Reshaping a nanobody against a bacterial HPt domain

The target is a bacterial HPt domain-containing protein, shown here as what may be a single domain: MNFKESAENLGLEEDEYLELIDLFVEVGKTDLDKLQSGIDDENAEEVAKAAHSLKGASGNLGLMEFFQIAKKIEEKGRNGQLEGTAEATRALKERLKAVAEFSRSA

The starting nanobody, numbered sequentially like the target, is: QVQLQESGGGLVQAGGSLRLSCKASGIDLDDFVVTWYRQAPGKERELVALIIDDEMTKTVDSVKGRFTISRDNVQNTVYLEMNNLKPEDTAVYYCNAKSGVLRIDYWGQGTQVTVSS

Co-folded model of the target and the binder:
């Protein structure tokens, strides 16, 4: 993760970018809860919708690993193919935790 | 062809309000970080507010509590609602849309805001 480069791409100072990362962590927990609920309910539309939000936010913040996983979950949800999405969601939860930890140590 | 069109600027007395609009064609603003910048005469262009998501916005300290950025995805438009305007808010306001994934950005032509004392 290169927060300095991502901040520069947005035209922000690093501390300003870290404020957005803190918001992303907070909002991302809510979206991951919605994503998990959609998987539990076998609701492909809800899975795609929650994954779309996570994909958009992570991509715009330059969190490319997070972005790629979220993009795949969104694609699977849109196709009604939910196998593997629970495992991918666990990976996003771990990535969100890593983002939060890295933000505090920066 | 991508186009960002700002509107809603004008002349207002101090303490007044304006709402700026940034309407997009050729792109979906939901896929972009949309930022309002402003540039006063003789000054560097400065970030005023940005929106990534309805729940992820930032405003700079000098306008915090007075300006609000929001998005209407149906109209493909981002707004800057400006309240309690001050003469120091006088500037050309520019809309910018950035994609971190595509590493591109687009700019509008700007809209003049003039706040008289």

All structures here are computed, and each change in binding reflects a model's assessment of the interface rather than a measurement.

The first candidate changes the nanobody's aspartate 30, in CDR1, to glutamate. Asp30 hydrogen bonds to the target's His52. The result is a comparable predicted binder, so the starting sequence remains the working design. The longer side chain only grazes the target's His52 and Asn60, and the nanobody's Arg103 loses a salt bridge to target Glu5, suggesting that neither polar link is essential.

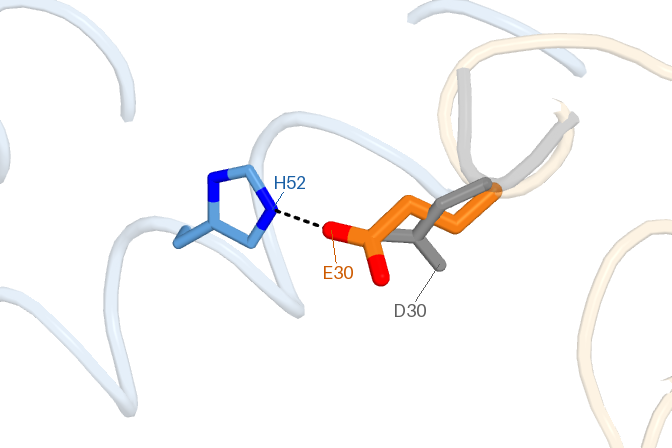
Aspartate 30 to glutamate beside target His52, with the old side chain in gray, the new one in orange and target residues in blue. In every panel, a dashed line is a polar contact in that particular model; the text counts only contacts that most of the models share.

In CDR2, isoleucine 52 to threonine alters a residue that rests against the target's Leu20 and Leu61. This is a far poorer predicted binder. Thr52 makes a backbone hydrogen bond to target Asn60 but loses both leucines. Threonine branches like isoleucine, yet is shorter and carries a hydroxyl, which probably suits this oily surface badly.

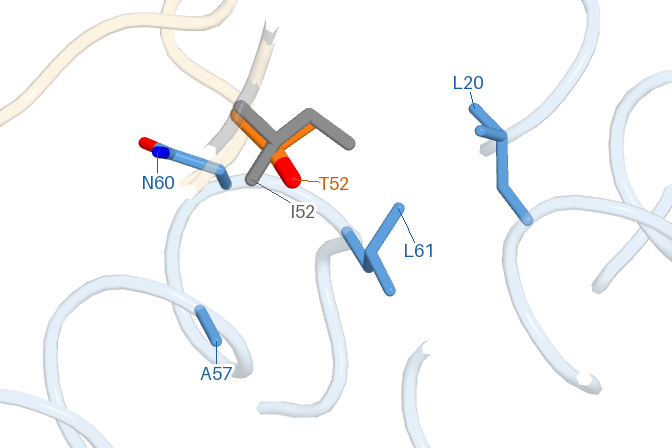
Isoleucine 52 to threonine, with target Leu20, Ala57, Asn60 and Leu61.

Leucine 50, also in CDR2, touches the target's Leu12 and Leu20. Changing it to phenylalanine gives a much poorer predicted binder. The ring reaches the same leucines, while the nanobody's Lys58 loses its packing with target Glu16 and its Glu55 meets target Val27. The contacts do not fully explain the drop, though a rigid ring may nudge the loop out of place.

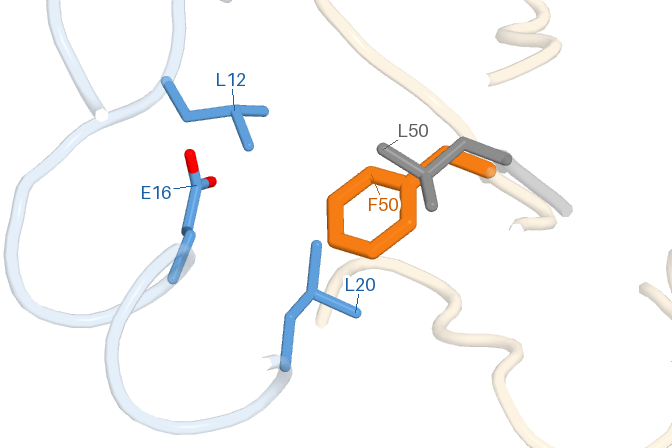
Leucine 50 to phenylalanine, with target Leu12, Glu16 and Leu20.

Next comes methionine 56 to histidine, at a CDR2 position that lies against the target's Leu23, Phe24, Val27 and Ala57. The candidate is a far poorer predicted binder, and the model cannot place it with confidence. A stiff, polar ring is likely a bad match for that nonpolar patch.

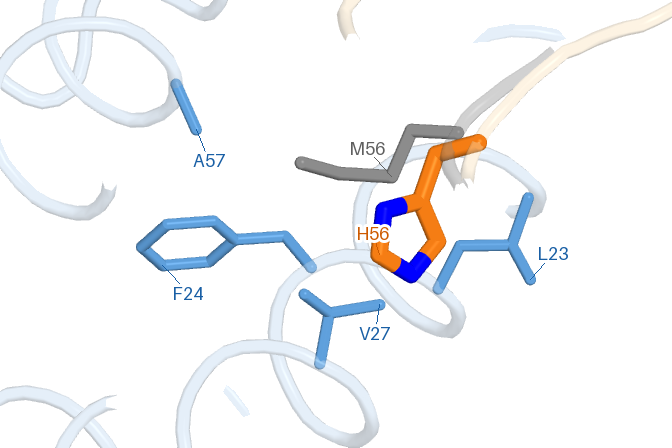
Methionine 56 to histidine, overlaid on the earlier design's pose, with target Leu23, Phe24, Val27 and Ala57.

Isoleucine 52 to aspartate puts a charge where the nanobody meets target Leu20 and Leu61. This too is a much poorer predicted binder, with no reliable docking arrangement. Burying a carboxylate among leucines would strip away its water and offer little in return.

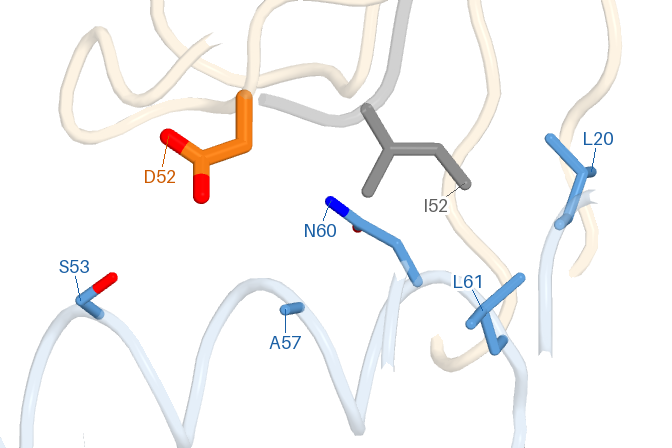
Isoleucine 52 to aspartate, with target Leu20, Ser53, Ala57, Asn60 and Leu61.

In CDR3, arginine 103 to histidine replaces the salt bridge partner of target Glu5. The candidate is neither a better nor a poorer predicted binder and is not kept. His103 makes no lasting contact with the target, another sign that this bridge contributes little.

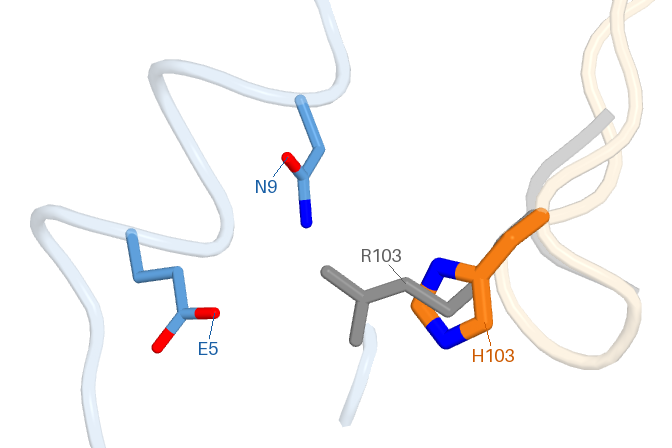
Arginine 103 to histidine, with target Glu5 and Asn9.

Leucine 50 to aspartate revisits the side chain facing target Leu12 and Leu20. Out comes a far poorer predicted binder, whose position on the target is uncertain. As at position 52, the likely problem is a charge pressed against hydrocarbon.

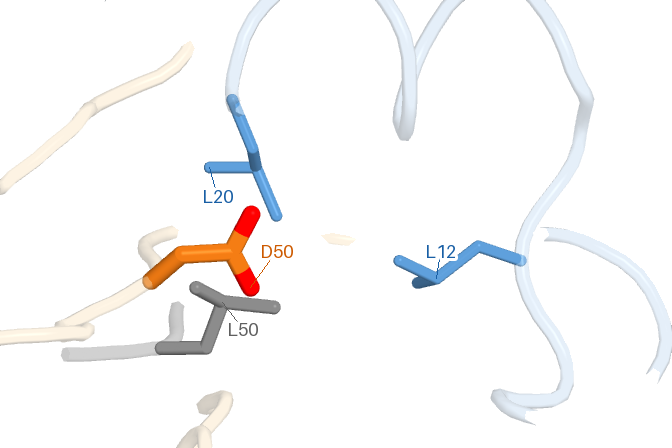
Leucine 50 to aspartate, with target Leu12 and Leu20.

Methionine 56 to isoleucine puts a branched side chain against target Leu23, Phe24, Val27 and Ala57. This is a better predicted binder and becomes the working design. Ile56 gives up Ala57, keeps the others and adds target Leu20. It preserves the nonpolar character that histidine lacked, and its compact shape may fit the helix face more snugly than methionine does.

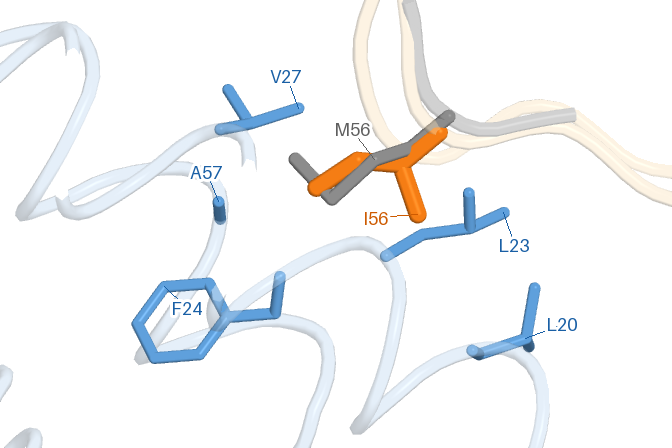
Methionine 56 to isoleucine, with target Leu20, Leu23, Phe24, Val27 and Ala57.

With Ile56 in place, leucine 50 to methionine changes the residue that began beside target Leu12 and Leu20. The substitution yields a better predicted binder and is carried forward. Met50 touches target Leu10 and Leu12, while the nanobody's Ile52 picks up Leu20 and a backbone hydrogen bond to target Asn60. Slim, flexible and uncharged, methionine can probably settle where phenylalanine and aspartate cannot.

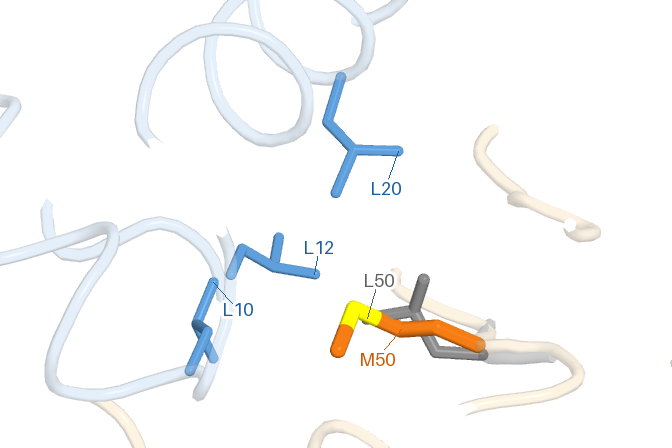
Leucine 50 to methionine, with target Leu10, Leu12 and Leu20.

Glycine 100 to valine adds a side chain to a CDR3 position that only brushes target Gly59. The candidate is a better predicted binder, so Val100 joins the working design. It leans against target Asn60, although the nanobody's Lys98 loses contact with target Asn9. Valine may fill empty space, and may also steady a loop that glycine left flexible.

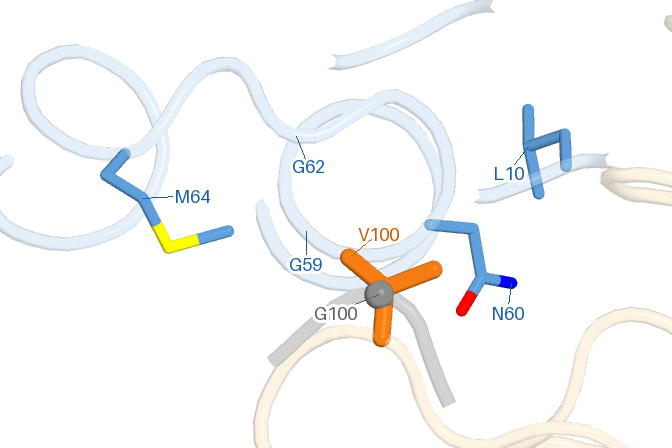
Glycine 100 to valine, with target Leu10, Gly59, Asn60, Gly62 and Met64.

Glutamate 55 to glycine removes a CDR2 side chain lying against target Val27. This makes an equivalent predicted binder, and Glu55 stays. Gly55 only skims target Leu23 and Val27. Nearby, the nanobody's Ile52 gains packing with target Asn60, and its Asp53 meets target Ala57 but also approaches a like charge, nanobody Asp31. Either the glutamate matters little or these shifts cancel out.

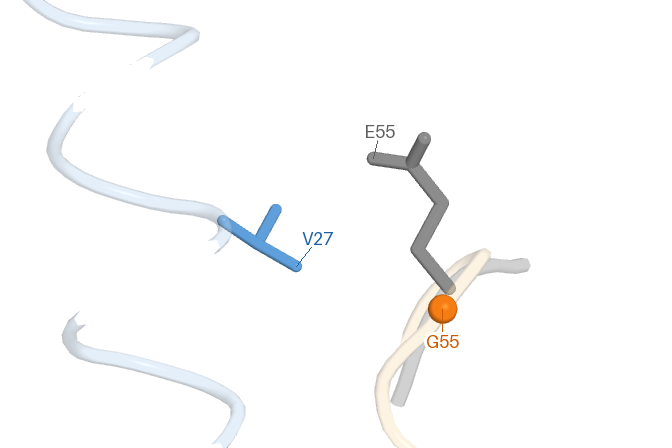
Glutamate 55 to glycine, with target Val27.

Phenylalanine 32, in CDR1, makes only glancing contact with target Asn60. Changing it to tyrosine leaves a similar predicted binder, which is set aside. Tyr32 is just as marginal, and its hydroxyl appears to find no partner on the target.

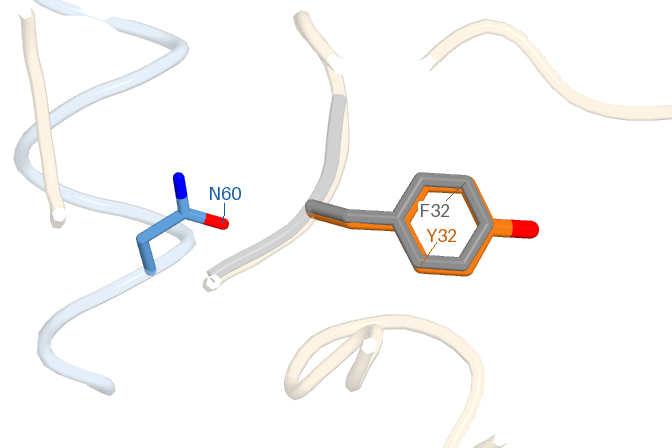
Phenylalanine 32 to tyrosine, with target Asn60.

Isoleucine 52 to asparagine alters a residue that now combines its target Leu20 and Leu61 contacts with the backbone bond to Asn60. The candidate is a far poorer predicted binder and has no dependable placement. Asparagine is neutral and near isoleucine in size, so alongside threonine and aspartate it points to lost hydrophobic packing as the common cause.

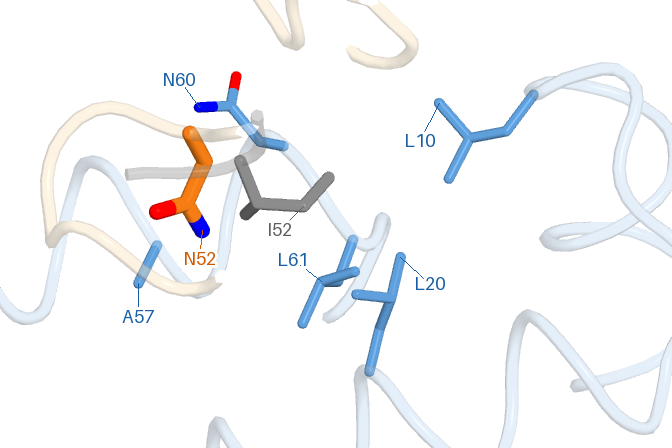
Isoleucine 52 to asparagine, with target Leu10, Leu20, Ala57, Asn60 and Leu61.

Lysine 58 to histidine changes a CDR2 residue that touches target Leu12 and Glu16 and forms a salt bridge with the latter. It is about as good a predicted binder, and the working design keeps lysine. His58 lies against Glu16 and hydrogen bonds to it, while nanobody Ile52 gains packing with target Asn60. A hydrogen bond seems able to stand in for the charge pair.

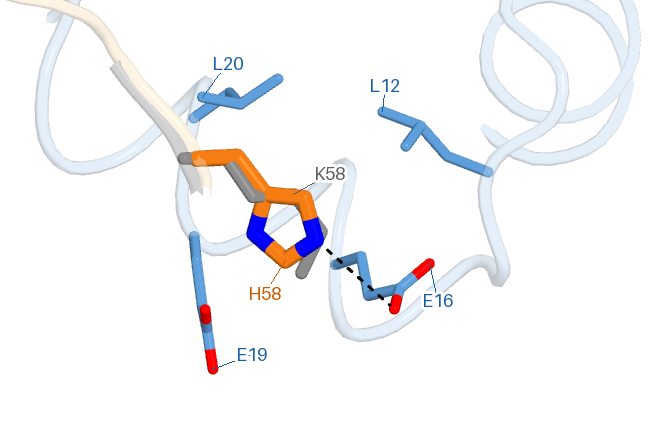
Lysine 58 to histidine, with target Leu12, Glu16, Glu19 and Leu20.

Isoleucine 56 to threonine shortens the side chain spanning target Leu20, Leu23, Phe24 and Val27. A much poorer predicted binder results. Thr56 holds the leucines but no longer reaches Phe24 or Val27. Branching alone is apparently not enough, and the patch seems to need nonpolar bulk.

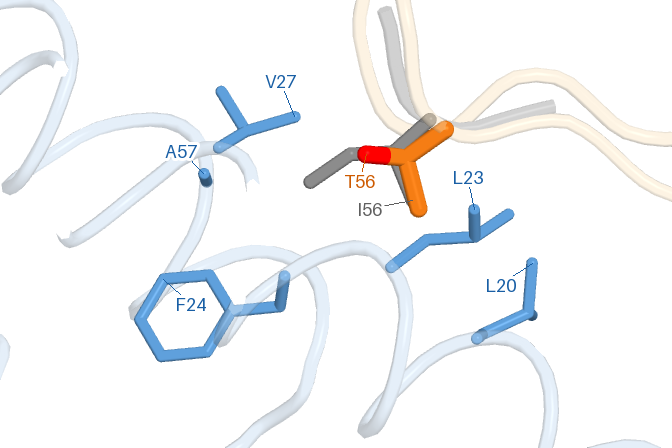
Isoleucine 56 to threonine, with target Leu20, Leu23, Phe24, Val27 and Ala57.

In CDR3, valine 101 sits against target Gly59 and Phe67. Changing it to proline gives an evenly matched predicted binder, which is not adopted. Pro101 keeps both contacts and adds target Asn60. The nanobody's Asp31 and Val100 gain backbone hydrogen bonds to Asn60, but its Ile52 loses that bond and its touch on target Leu20, and its Asp53 nears the like-charged Asp31. Gains and losses plausibly balance.

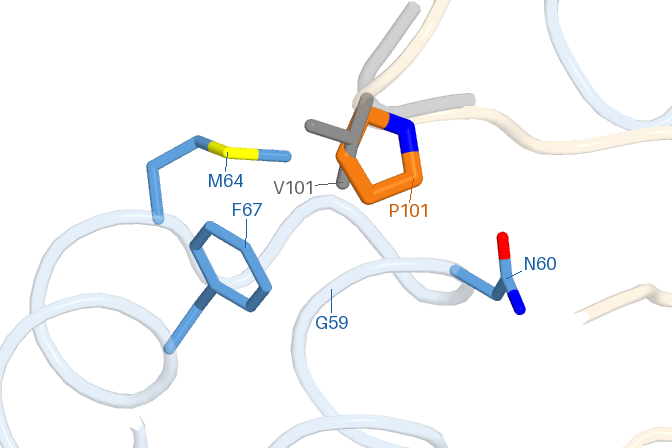
Valine 101 to proline, with target Gly59, Asn60, Met64 and Phe67.

Aspartate 30 to glutamate returns on the current working design, where Asp30 still hydrogen bonds to target His52. Again it is a comparable predicted binder, and aspartate stays. This time Glu30 keeps the bond, while nanobody Ile56 slips off target Val27. Either acid seems acceptable here.

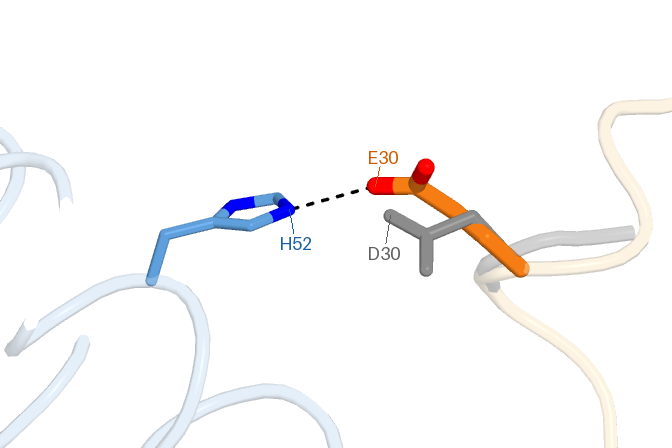
Aspartate 30 to glutamate, with target His52.

Valine 101 to phenylalanine enlarges the side chain facing target Gly59 and Phe67. The candidate is a poorer predicted binder. Phe101 retains both and adds target Met64, and nanobody Lys98 regains target Asn9. These extra contacts do not explain the decline, though the ring may be too bulky for a spot that accepts valine and proline.

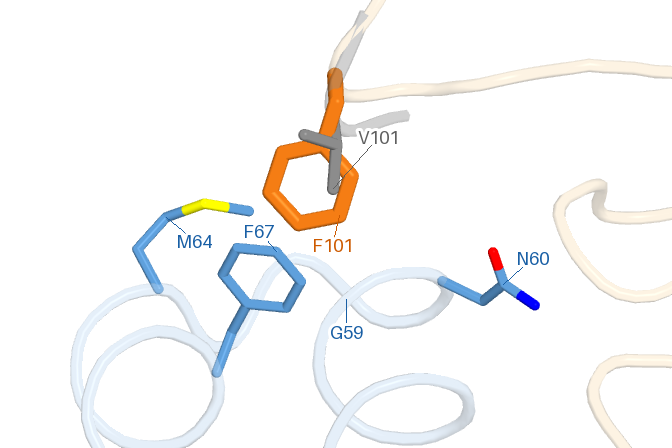
Valine 101 to phenylalanine, with target Gly59, Asn60, Met64 and Phe67.

The best design combines methionine 56 to isoleucine, leucine 50 to methionine and glycine 100 to valine. It is a far better predicted binder than the start, with a confidently modelled interface: QVQLQESGGGLVQAGGSLRLSCKASGIDLDDFVVTWYRQAPGKERELVAMIIDDEITKTVDSVKGRFTISRDNVQNTVYLEMNNLKPEDTAVYYCNAKSVVLRIDYWGQGTQVTVSS

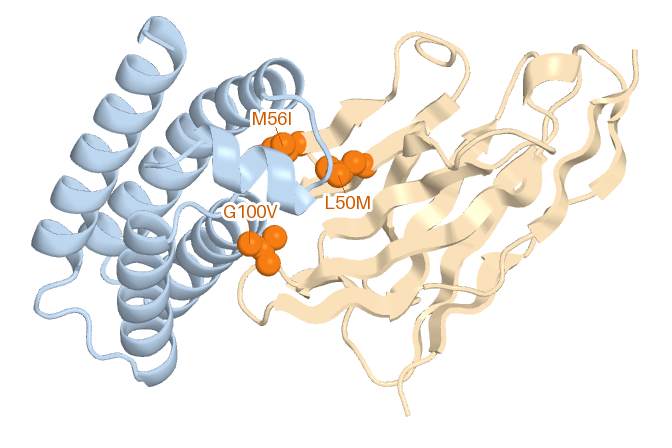
The final complex, with the target in pale blue, the nanobody in pale orange and side chains that differ from the start as orange spheres.

The predictions favor a nonpolar CDR2 core on this target: flexible methionine at nanobody position 50 for target Leu10 and Leu12, isoleucine at 52 for Leu20 and Leu61, and isoleucine at 56 for Leu20, Leu23, Phe24 and Val27. In CDR3 they favor compact nonpolar residues, with valine at 100 beside target Asn60 and valine or proline at 101 against Gly59 and Phe67. Nanobody positions 30, 32, 55, 58 and 103 tolerate the substitutions tried, with no predicted gain. The choices to avoid, by these predictions, are polar or charged side chains at 50, 52 and 56, and a bulky phenylalanine at 50 or 101.